# Side-chain replacements in an antibody against a LytTR family regulator

One target aspartate stands out at this site: in the starting model, both antibody chains reach it with arginines, and a light-chain loop hydrogen-bonds to it. The target is a LytTR family transcriptional regulator from Alphaproteobacteria, and the binder is an antibody Fv.

Target sequence: MAPRPKFLDRLPPRLYGAALYAVEAQDHYLQVYTSRGTDLILLRMSDAIDELGGIEGARVHRSWWIARSAIVKSIKTNGKAMLTLSGDLEVPVSRSYVRALRELGWI

Starting Fv: VH: EVQLVESGGGLVQPGGSLRLSCAASGFTIRSYYMHWVRQSPGKGLEWVARIDIKLGVTRYADSVKGRFTISADTSKNTAYLQMNSLRAEDTAIYYCSRSDFDHFGALDYWGQGTLVTVSS VL: DIQMTQSPILLSASVGDRVTITCRASQDIEFNLAWYQQRTNGSPRLLIYSADLLESGVPSRFSGSRSGTDFTLTISSLQPEDEADYYCQQTYLSPRTFGAGTKVEIK

In silico complex, binder last:
């Protein structure tokens, strides 16, 4: 059990205790997806990944990091994959990340 | 103001086809999931199909898979449902709706619906 | 598919009453539950999303709660305009199944 990830301190109190599903890069912001809502945070993806230490998860696309526990199912086609996360959120997995996720047993 | 207007419903014989349209205004459909949901007279609601326009990903209820195709034209800000091989049990009011990440997939706006009657 | 069992089918109550409608999911769906209102001859209207978050423009007498796989819609003081059918829907995974509905009638 890791200590509370630093990233979670950026979320508003209404999202405290929520399960983190994913983080998506959008222009200059990160869209955060949780079981209790979303939030938009001014932060780079590389910095967010450093702060997400302690949550089991991985980058799956240049624009997406996802939590392991949020994965509900996957579909693999032509060396790519598509993940369905909790909340019926569709997330693409780029070719460069497919092998790593397969080795983790996530897809 | 967000609006969804369905059209294209009507009376059709079993085995026939119809194409439903959902014209959207007040938002850009590319930024949303678009859905079709149907409601039979005296019965409840049944989710039919969803399209993620950014990814080109579609999902269907088992009852319509292989017969119905959801699509969208972002230049016209319009979603479609092509219904082929229609059956009597497809008779329903068809609603267009949308969802996004801010509502965690809940359907926050619905059109007025268009009636499809499949009868011999 | 995830089944949503909604009860009661019919509820008759007086103006000012506290009304409770229940929806049970056949598996864990976390907070991924929405409630809709449908008045006679109307389209469905979103009331509650993420189990307990009130949609903009919905009166504060409406509230939602979750206990495990049991979800509750509460109307704290029933008004004449609340006479309608009410549906729950799971938003956890496609197909996005609905409950069978609850008809709320004013005595």
């Amino acid at each position: 059990m890791a200590p509370r990830p630093k990233f979670l301190d950026r979320l508003p109190p209404r999202l405290y205790g929520a399960a983190l599903y994913a983080v998506e890069a959008q222009d200059h912001y990160l869209q955060v997806y949780t079981s209790r809502g979303t939030d938009l945070i001014l932060l780079r993806m590389s910095d967010a990944i450093d702060e997400l230490g302690g949550i089991e998860g991985a980058r799956v696309h240049r624009s997406w990091w996802i939590a392991r526990s949020a994965i509900v199912k996957s579909i693999k086609t032509n060396g790519k994959a598509m993940l369905t996360l909790s909340g019926d959120l569709e997330v693409p997995v780029s070719r460069s990340y497919v092998r790593a996720l397969r080795e983790l047993g996530w897809i | 103001e967000v609006q969804l207007v369905e059209s294209g419903g009507g009376l059709v014989q079993p085995g026939g086809s119809l194409r439903l349209s959902c014209a959207a205004s007040g938002f850009t459909i590319r930024s949303y999931y678009m859905h079709w949901v149907r409601q039979s007279p005296g019965k409840g609601l049944e989710w039919v199909a969803r399209i993620d326009i950014k990814l080109g990903v579609t999902r269907y209820a088992d009852s319509v898979k292989g017969r119905f195709t959801i699509s969208a034209d972002t230049s016209k800000n319009t979603a479609y449902l092509q219904m082929n091989s229609l059956r009597a049990e497809d008779t329903a009011i068809y609603y267009c709706s949308r969802s996004d990440f801010d509502h965690f997939g809940a359907l926050d706006y619905w059109g007025q619906g268009t009636l499809v009657t499949v009868s011999s | 598919d995830i089944q949503m069992t909604q009860s009661p089918i019919l509820l008759s109550a007086s103006v000012g009453d506290r009304v409770t409608i229940t929806c049970r999911a056949s598996q864990d769906i976390e907070f991924n539950l929405a409630w809709y209102q449908q008045r006679t001859n109307g389209s469905p209207r979103l009331l509650i999303y993420s189990a307990d978050l009130l949609e903009s423009g919905v009166p504060s007498r409406f509230s939602g709660s979750r206990s495990g796989t049991d979800f509750t819609l509460t109307i704290s003081s029933l008004q004449p305009e609340d006479e309608a059918d009410y549906y729950c829907q799971q938003t956890y995974l496609s197909p996005r199944t609905f409950g069978a509905g609850t008809k709320v009638e004013i005595k």

All structures and changes in binding here are computed predictions, with nothing measured at the bench. Binder residues are labelled heavy or light and numbered sequentially along each chain. Each variant is built on, and compared with, the template, meaning the best design so far.

## 1. Heavy p.Tyr33Trp and p.Arg59Thr

Heavy Tyr33 in CDR-H1 grazes target Asp88, Leu89 and Glu90. Heavy Arg59 in CDR-H2 forms a salt bridge with target Glu90, close to the like charge of target Lys73. The modelled interface deteriorates sharply, and no reliable pose emerges. The bulkier ring, the lost charge pair or both may be responsible.

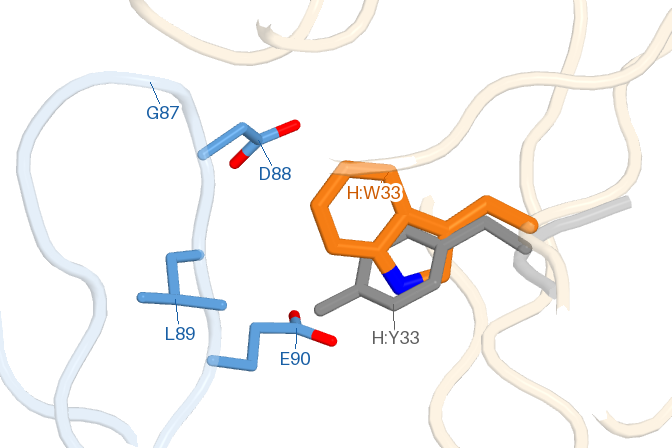
Heavy p.Tyr33Trp near target Asp88, Leu89 and Glu90, with the old side chain gray, the new one orange and target residues blue. Only one of the repeated predictions is pictured each time, with dashes for its possible hydrogen bonds; a bond that most other predictions lack is treated as absent in the text.

## 2. Light p.Ser50Lys and p.Asp52Lys

In CDR-L2, light Ser50 hydrogen-bonds to the backbone of target Ser35, and light Asp52 pairs with target Arg36. The modelled interface holds about level, so the template stays. Light Lys50 only brushes target Tyr21 and Ser35, while light Lys52 has no lasting partner. The salt bridge appears dispensable in this setting.

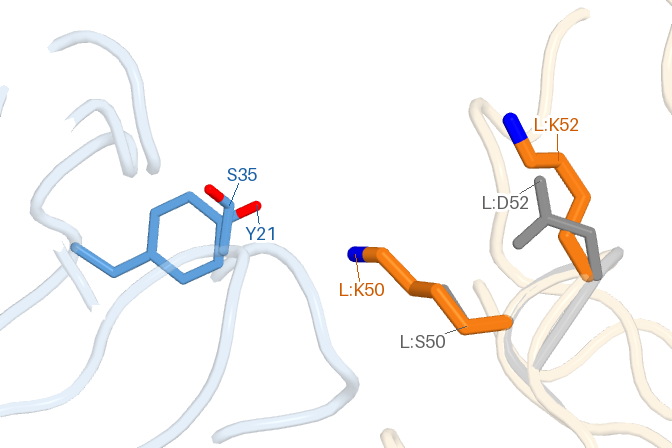
Light p.Ser50Lys and p.Asp52Lys near target Tyr21 and Ser35, with the old binder overlaid on the new pose.

## 3. Heavy p.Val57Thr and p.Phe101His

Heavy Val57 in CDR-H2 skims target Met82 and Glu90, and heavy Phe101 in CDR-H3 rests against target Tyr33, Thr38 and Leu89. The modelled interface is essentially unchanged, and neither replacement is kept. Heavy Thr57 hydrogen-bonds to target Glu90, while heavy His101 loses the packing against target Thr38. A gain and a loss may cancel.

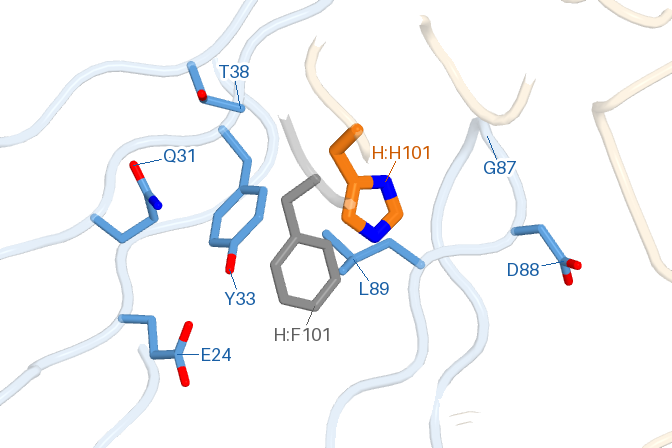
Heavy p.Phe101His among target Tyr33, Thr38 and Leu89.

## 4. Heavy p.Tyr33Phe

This replacement removes only the hydroxyl of heavy Tyr33, which lies at the edge of target Asp88, Leu89 and Glu90. The modelled interface deteriorates. The phenylalanine holds no steady contact, suggesting that the hydroxyl helps the ring settle beside this acidic stretch.

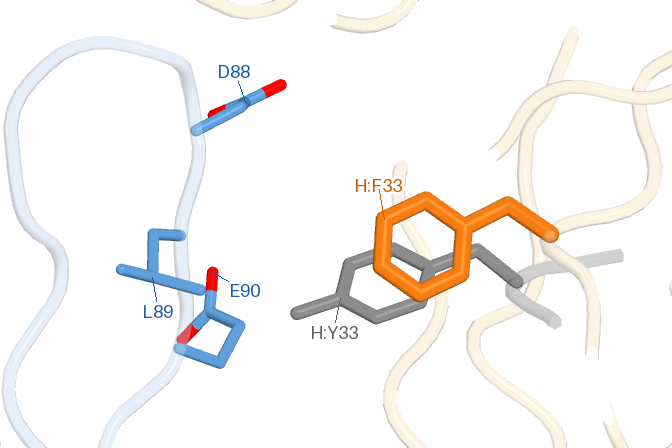
Heavy p.Tyr33Phe beside target Asp88, Leu89 and Glu90.

## 5. Heavy p.Val57Thr and light p.Leu93Ile

Heavy Val57 just reaches target Met82 and Glu90, while light Leu93 in CDR-L3 lies against target Val72 and Lys73. The modelled interface improves, and both replacements enter the template.

Heavy Thr57 hydrogen-bonds to target Glu90, and light Ile93 adds target Thr84 to the leucine's contacts. Threonine offers a hydroxyl in a valine-sized frame, and isoleucine's branch near the backbone may fit the target strands more closely. Either could supply the gain.

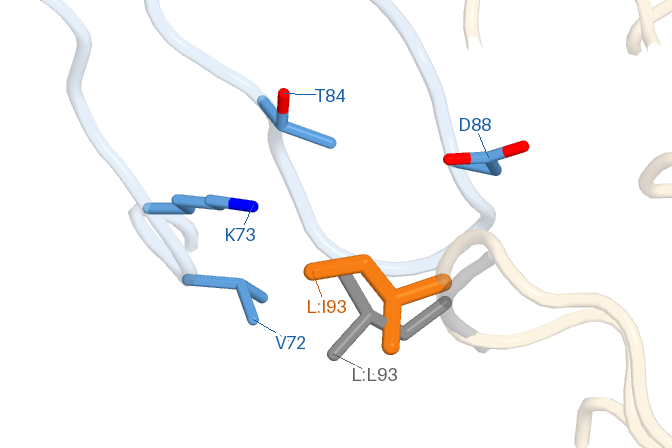
Light p.Leu93Ile with target Val72, Lys73 and Thr84.

## 6. Light p.Glu30Arg and p.Ser50Ala

Light Glu30 in CDR-L1 hydrogen-bonds to target Tyr21 and Ser86, and light Ser50 now bonds with target Arg36 through a backbone group. The modelled interface deteriorates markedly. Light Arg30 reaches the backbone of target Ser69 and leans on target Ser86, while light Ala50 loses touch. Arginine cannot accept hydrogen bonds as glutamate does, which may be part of the cost.

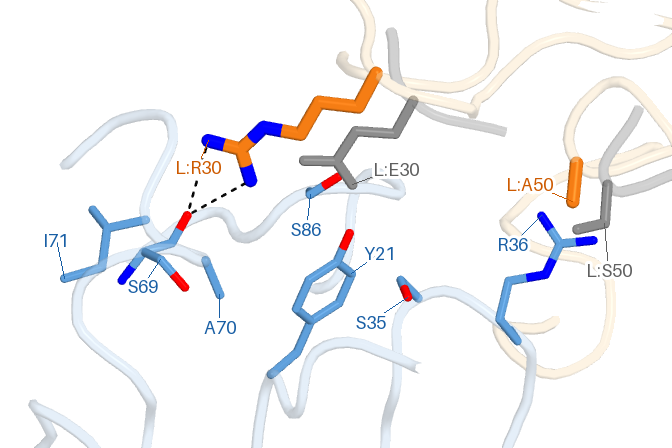
Light p.Glu30Arg and p.Ser50Ala with target Tyr21, Arg36, Ser69 and Ser86.

## 7. Light p.Glu30Ser and p.Arg96Tyr

Light Glu30 bonds to target Tyr21 and Ser86, and light Arg96 in CDR-L3 lies against target Asp88 in a salt bridge. With both replaced, the modelled interface deteriorates severely, and the Fv cannot be placed with confidence. Depriving the aspartate of a countercharge is a plausible cause, though the shorter serine may also contribute.

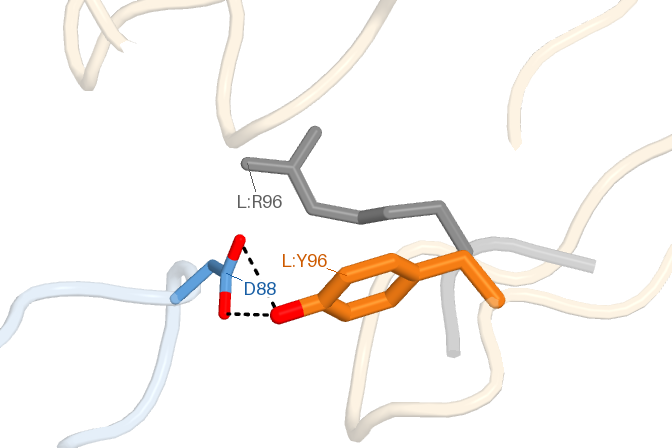
Light p.Arg96Tyr beside target Asp88.

## 8. Light p.Ile93Glu and p.Ser94Arg

Light Ile93 covers target Val72, Lys73 and Thr84, and neighbouring light Ser94 hydrogen-bonds to target Asp88. The modelled interface deteriorates steeply. Light Glu93 scarcely meets target Lys73. Light Arg94 pairs with target Glu90, which loses its contacts with heavy Leu55 and Thr57. The new salt bridge seems a poor trade for the lost packing and hydrogen bonds.

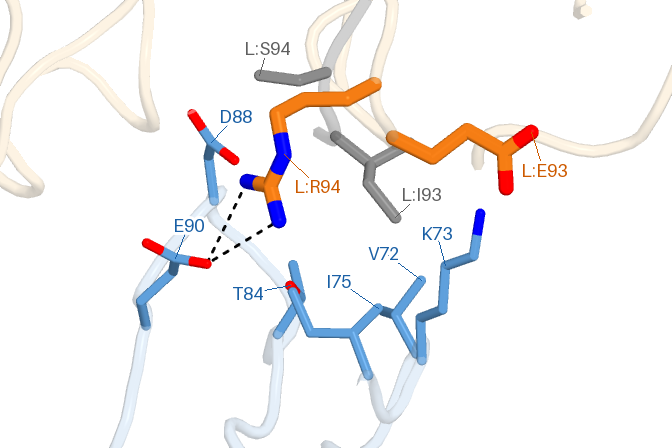
Light p.Ile93Glu and p.Ser94Arg with target Val72, Lys73, Thr84, Asp88 and Glu90.

## 9. Light p.Ser50Gly and p.Glu55Leu

Light Ser50 has a backbone hydrogen bond with target Arg36, whereas light Glu55, also in CDR-L2, has no regular target contact. Here the modelled interface improves, making this variant the template.

Light Gly50 only grazes target Arg36, and light Leu55 still has no partner, so the contacts do not explain the gain. Greater backbone freedom or the removal of a charge might let the loop settle differently.

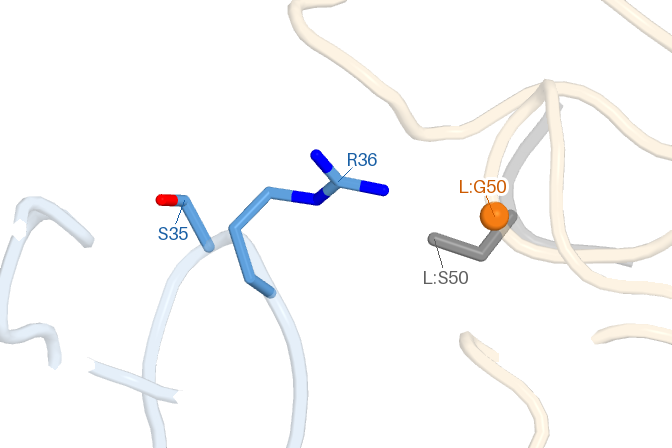
Light p.Ser50Gly next to target Ser35 and Arg36.

## 10. Light p.Thr91His and p.Ile93Asn

Light Thr91 in CDR-L3 brushes target Gly87 and Asp88, and light Ile93 sits on target Val72, Lys73 and Thr84. The modelled interface deteriorates. Light His91 remains marginal, and light Asn93 packs against target Val72 alone. Reduced nonpolar coverage is a likely cost, although this pair does not isolate it.

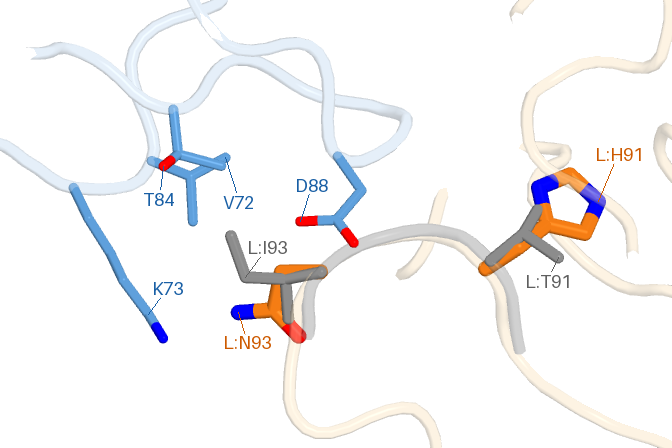
Light p.Thr91His and p.Ile93Asn with target Val72, Lys73, Thr84 and Asp88.

## 11. Heavy p.Tyr33Phe and light p.Tyr92Gly

In this template, heavy Tyr33 hydrogen-bonds to the backbone of target Glu90. Light Tyr92 in CDR-L3 rests on target Val72 and Ser86 and pairs backbone to backbone with target Gly87 and Asp88. The modelled interface deteriorates greatly.

Light Gly92 keeps the backbone bonds but loses the packing, and heavy Phe33 loses its hydrogen bond. The heavy replacement is unfavourable alone in variant 4, and removing the light-chain ring probably adds to that.

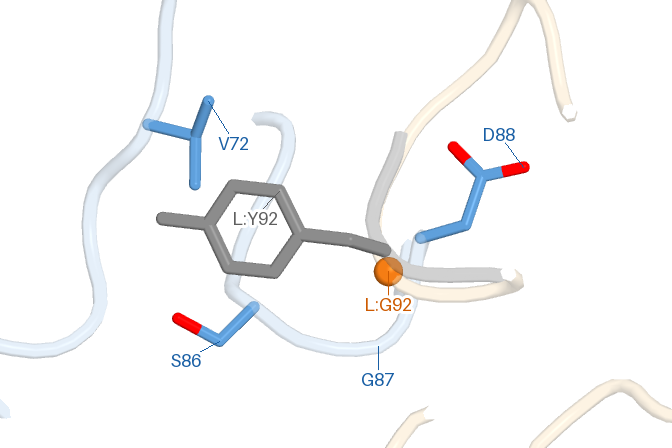
Light p.Tyr92Gly with target Val72, Ser86, Gly87 and Asp88.

## 12. Heavy p.Phe101Tyr and light p.Leu53Phe

Heavy Phe101 nestles among target Tyr21, Tyr33, Thr38, Gly87 and Leu89, while light Leu53 in CDR-L2 skims target Arg36. The modelled interface stays much the same, and the template stands. Heavy Tyr101 bonds to the backbone of target Thr34 but gives up target Tyr21 and Gly87. Light Phe53 lies against target Arg36. These exchanges may roughly balance.

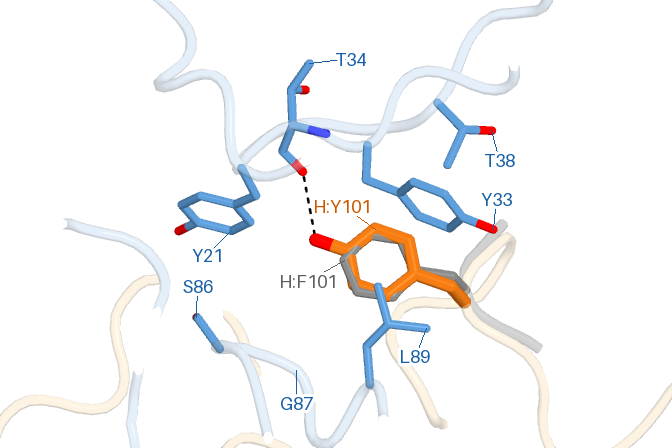
Heavy p.Phe101Tyr among target Tyr21, Tyr33, Thr34, Thr38 and Leu89.

## 13. Light p.Ile93Asn

Light Ile93, which spans target Val72, Lys73 and Thr84, is now replaced alone. The modelled interface deteriorates. The asparagine makes only glancing contact with target Val72 and Asp88. A polar amide appears to be a poor substitute for branched hydrocarbon on this patch.

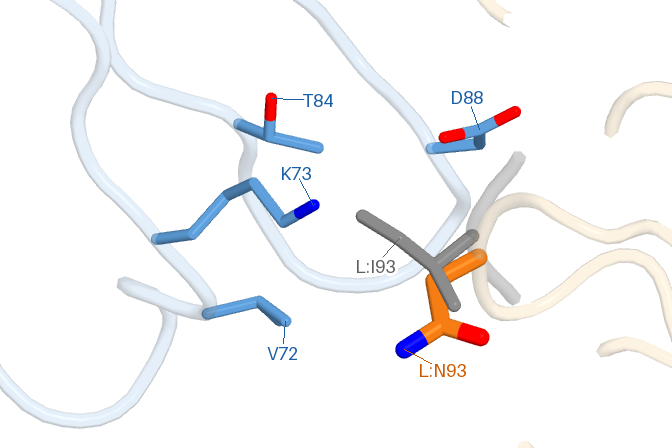
Light p.Ile93Asn near target Val72, Lys73, Thr84 and Asp88.

## 14. Heavy p.Arg50Gly and p.Phe101Tyr

Heavy Arg50 in CDR-H2 forms salt bridges with target Asp88 and Glu90. Heavy Phe101 contacts target Tyr21, Tyr33, Thr38, Gly87 and Leu89. With this pair, the modelled interface deteriorates.

Heavy Gly50 loses contact, although heavy Arg59 picks up a salt bridge to target Asp88. Heavy Tyr101 keeps most of the packing and is tolerated in variant 12, so the missing arginine is the likelier cause.

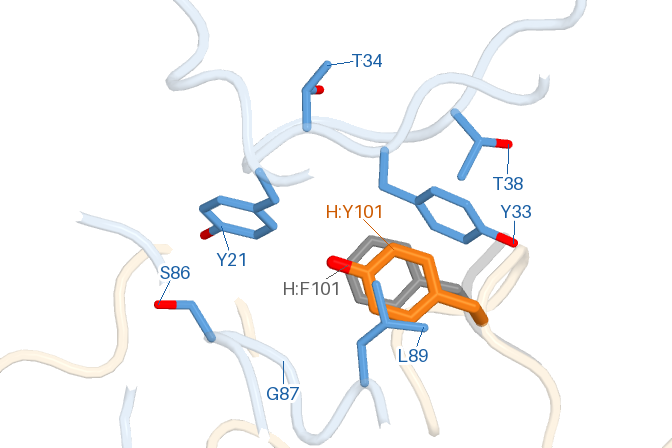
Heavy p.Phe101Tyr with target Tyr21, Tyr33, Thr38, Gly87 and Leu89.

## 15. Heavy p.Tyr33Lys and light p.Ile93Phe

Heavy Tyr33 bonds to the backbone of target Glu90, and light Ile93 covers target Val72, Lys73 and Thr84. The modelled interface deteriorates. Heavy Lys33 bonds to the backbone of target Asp88 instead, light Phe93 retains only target Val72, and heavy Leu55 and Thr57 slip off target Met82. Either new side chain may disturb the fit along the strands.

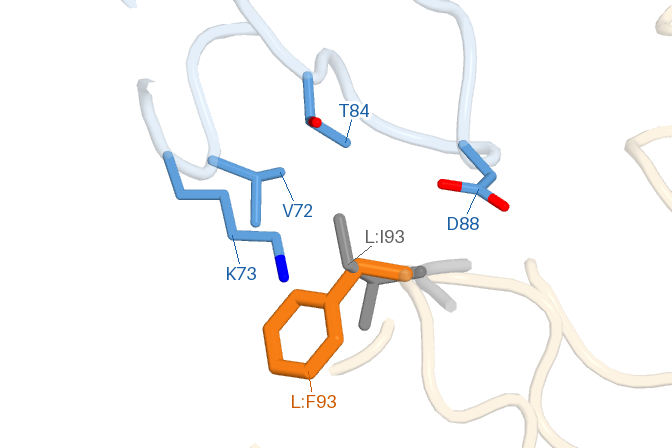
Light p.Ile93Phe beside target Val72, Lys73 and Thr84.

## 16. Heavy p.Asp102Thr and light p.Ile93Tyr

Heavy Asp102 in CDR-H3 hydrogen-bonds to target Thr38, while light Ile93 meets target Val72, Lys73 and Thr84. Once both change, the modelled interface deteriorates. Heavy Thr102 loses the hydrogen bond, and light Tyr93 misses target Thr84. A flat ring may suit this patch less well than isoleucine, but the two effects cannot be separated.

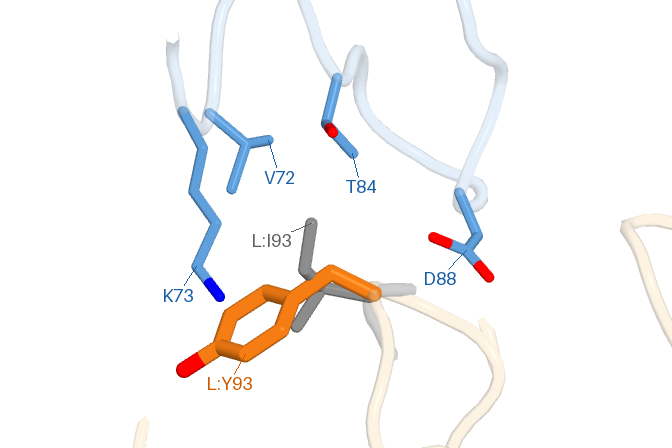
Light p.Ile93Tyr with target Val72, Lys73 and Thr84.

## 17. Heavy p.Lys54Ile and light p.Asp52Tyr

Heavy Lys54 in CDR-H2 just reaches target Glu24, and light Asp52 pairs with target Arg36. The modelled interface deteriorates drastically, leaving no trustworthy pose. Variant 2 loses the same salt bridge without net harm, so the bulky tyrosine or the missing lysine may matter more. The cause remains unresolved.

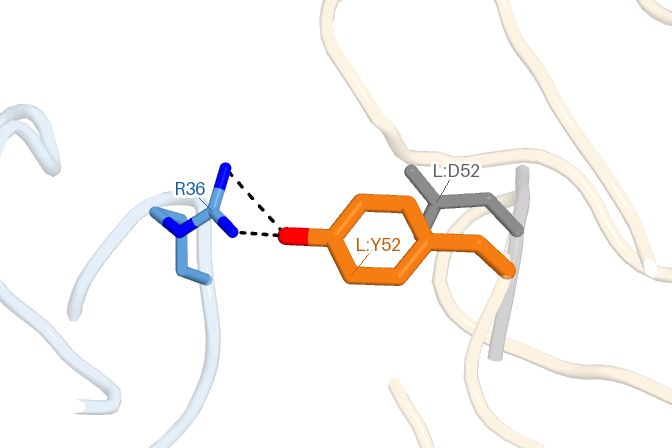
Light p.Asp52Tyr beside target Arg36.

## 18. Heavy p.Phe104Val

Heavy Phe104 in CDR-H3 lies across target Ser35, Arg36 and Gly37. The modelled interface improves, and the valine joins the template. Heavy Val104 still packs against target Ser35 and Arg36, while light Leu53 takes over from light Phe31 against that arginine. The smaller side chain may let this target loop sit more comfortably between the chains.

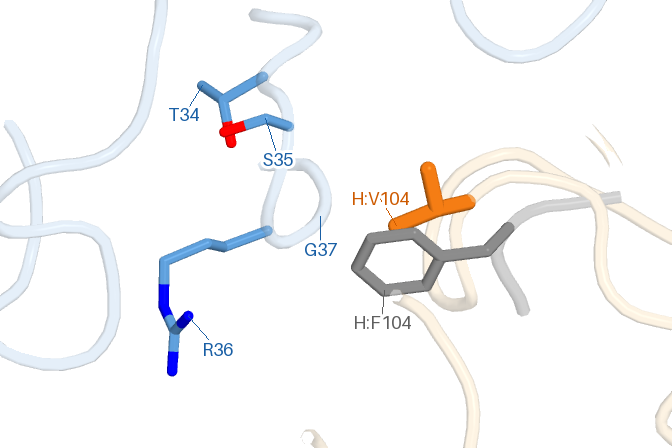
Heavy p.Phe104Val with target Thr34, Ser35, Arg36 and Gly37.

## The resulting design

Variant 18 is the best overall, with a confidently modelled interface that improves greatly on the start. It carries heavy p.Val57Thr and p.Phe104Val, plus light p.Ser50Gly, p.Glu55Leu and p.Leu93Ile.

Final Fv: VH: EVQLVESGGGLVQPGGSLRLSCAASGFTIRSYYMHWVRQSPGKGLEWVARIDIKLGTTRYADSVKGRFTISADTSKNTAYLQMNSLRAEDTAIYYCSRSDFDHVGALDYWGQGTLVTVSS VL: DIQMTQSPILLSASVGDRVTITCRASQDIEFNLAWYQQRTNGSPRLLIYGADLLLSGVPSRFSGSRSGTDFTLTISSLQPEDEADYYCQQTYISPRTFGAGTKVEIK

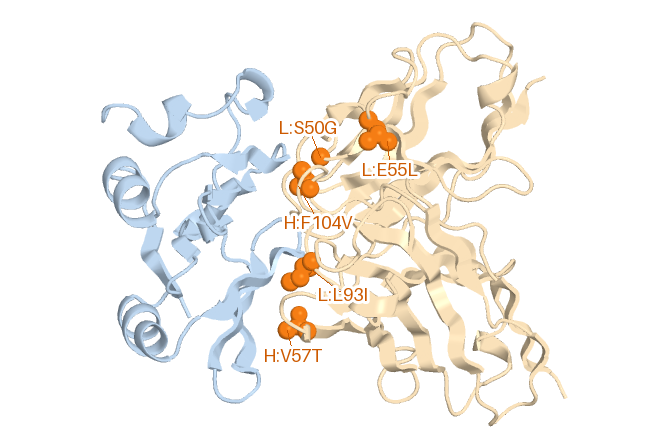
The final complex, with the target pale blue, the binder pale orange and side chains that differ from the start as orange spheres.

## What this target wants from a binder

The predictions favor positive charges and hydroxyls around target Asp88 and Glu90. Heavy Arg50, heavy Arg59 and light Arg96 supply salt bridges, while heavy Tyr33, heavy Thr57 and light Ser94 supply hydrogen bonds. Among these, only the hydroxyl of heavy Tyr33 is tested alone.

Beside that acidic strand, they favor fitted packing: light Ile93 on target Val72, Lys73 and Thr84, the light Tyr92 ring on target Val72 and Ser86, and compact heavy Val104 against target Ser35 and Arg36. Heavy position 101 appears to accept several aromatic rings. Acidic light Glu30 and heavy Asp102 meet target hydroxyls, and light Gly50 and Leu55 are favored as a pair.

The predictions argue against asparagine at light position 93 and phenylalanine at heavy position 33. Less certainly, because the evidence comes from paired replacements, they discourage charged or aromatic residues at light position 93, charge reversal at light position 30, loss of the light Tyr92 ring, and removal of the arginines facing target Asp88 and Glu90.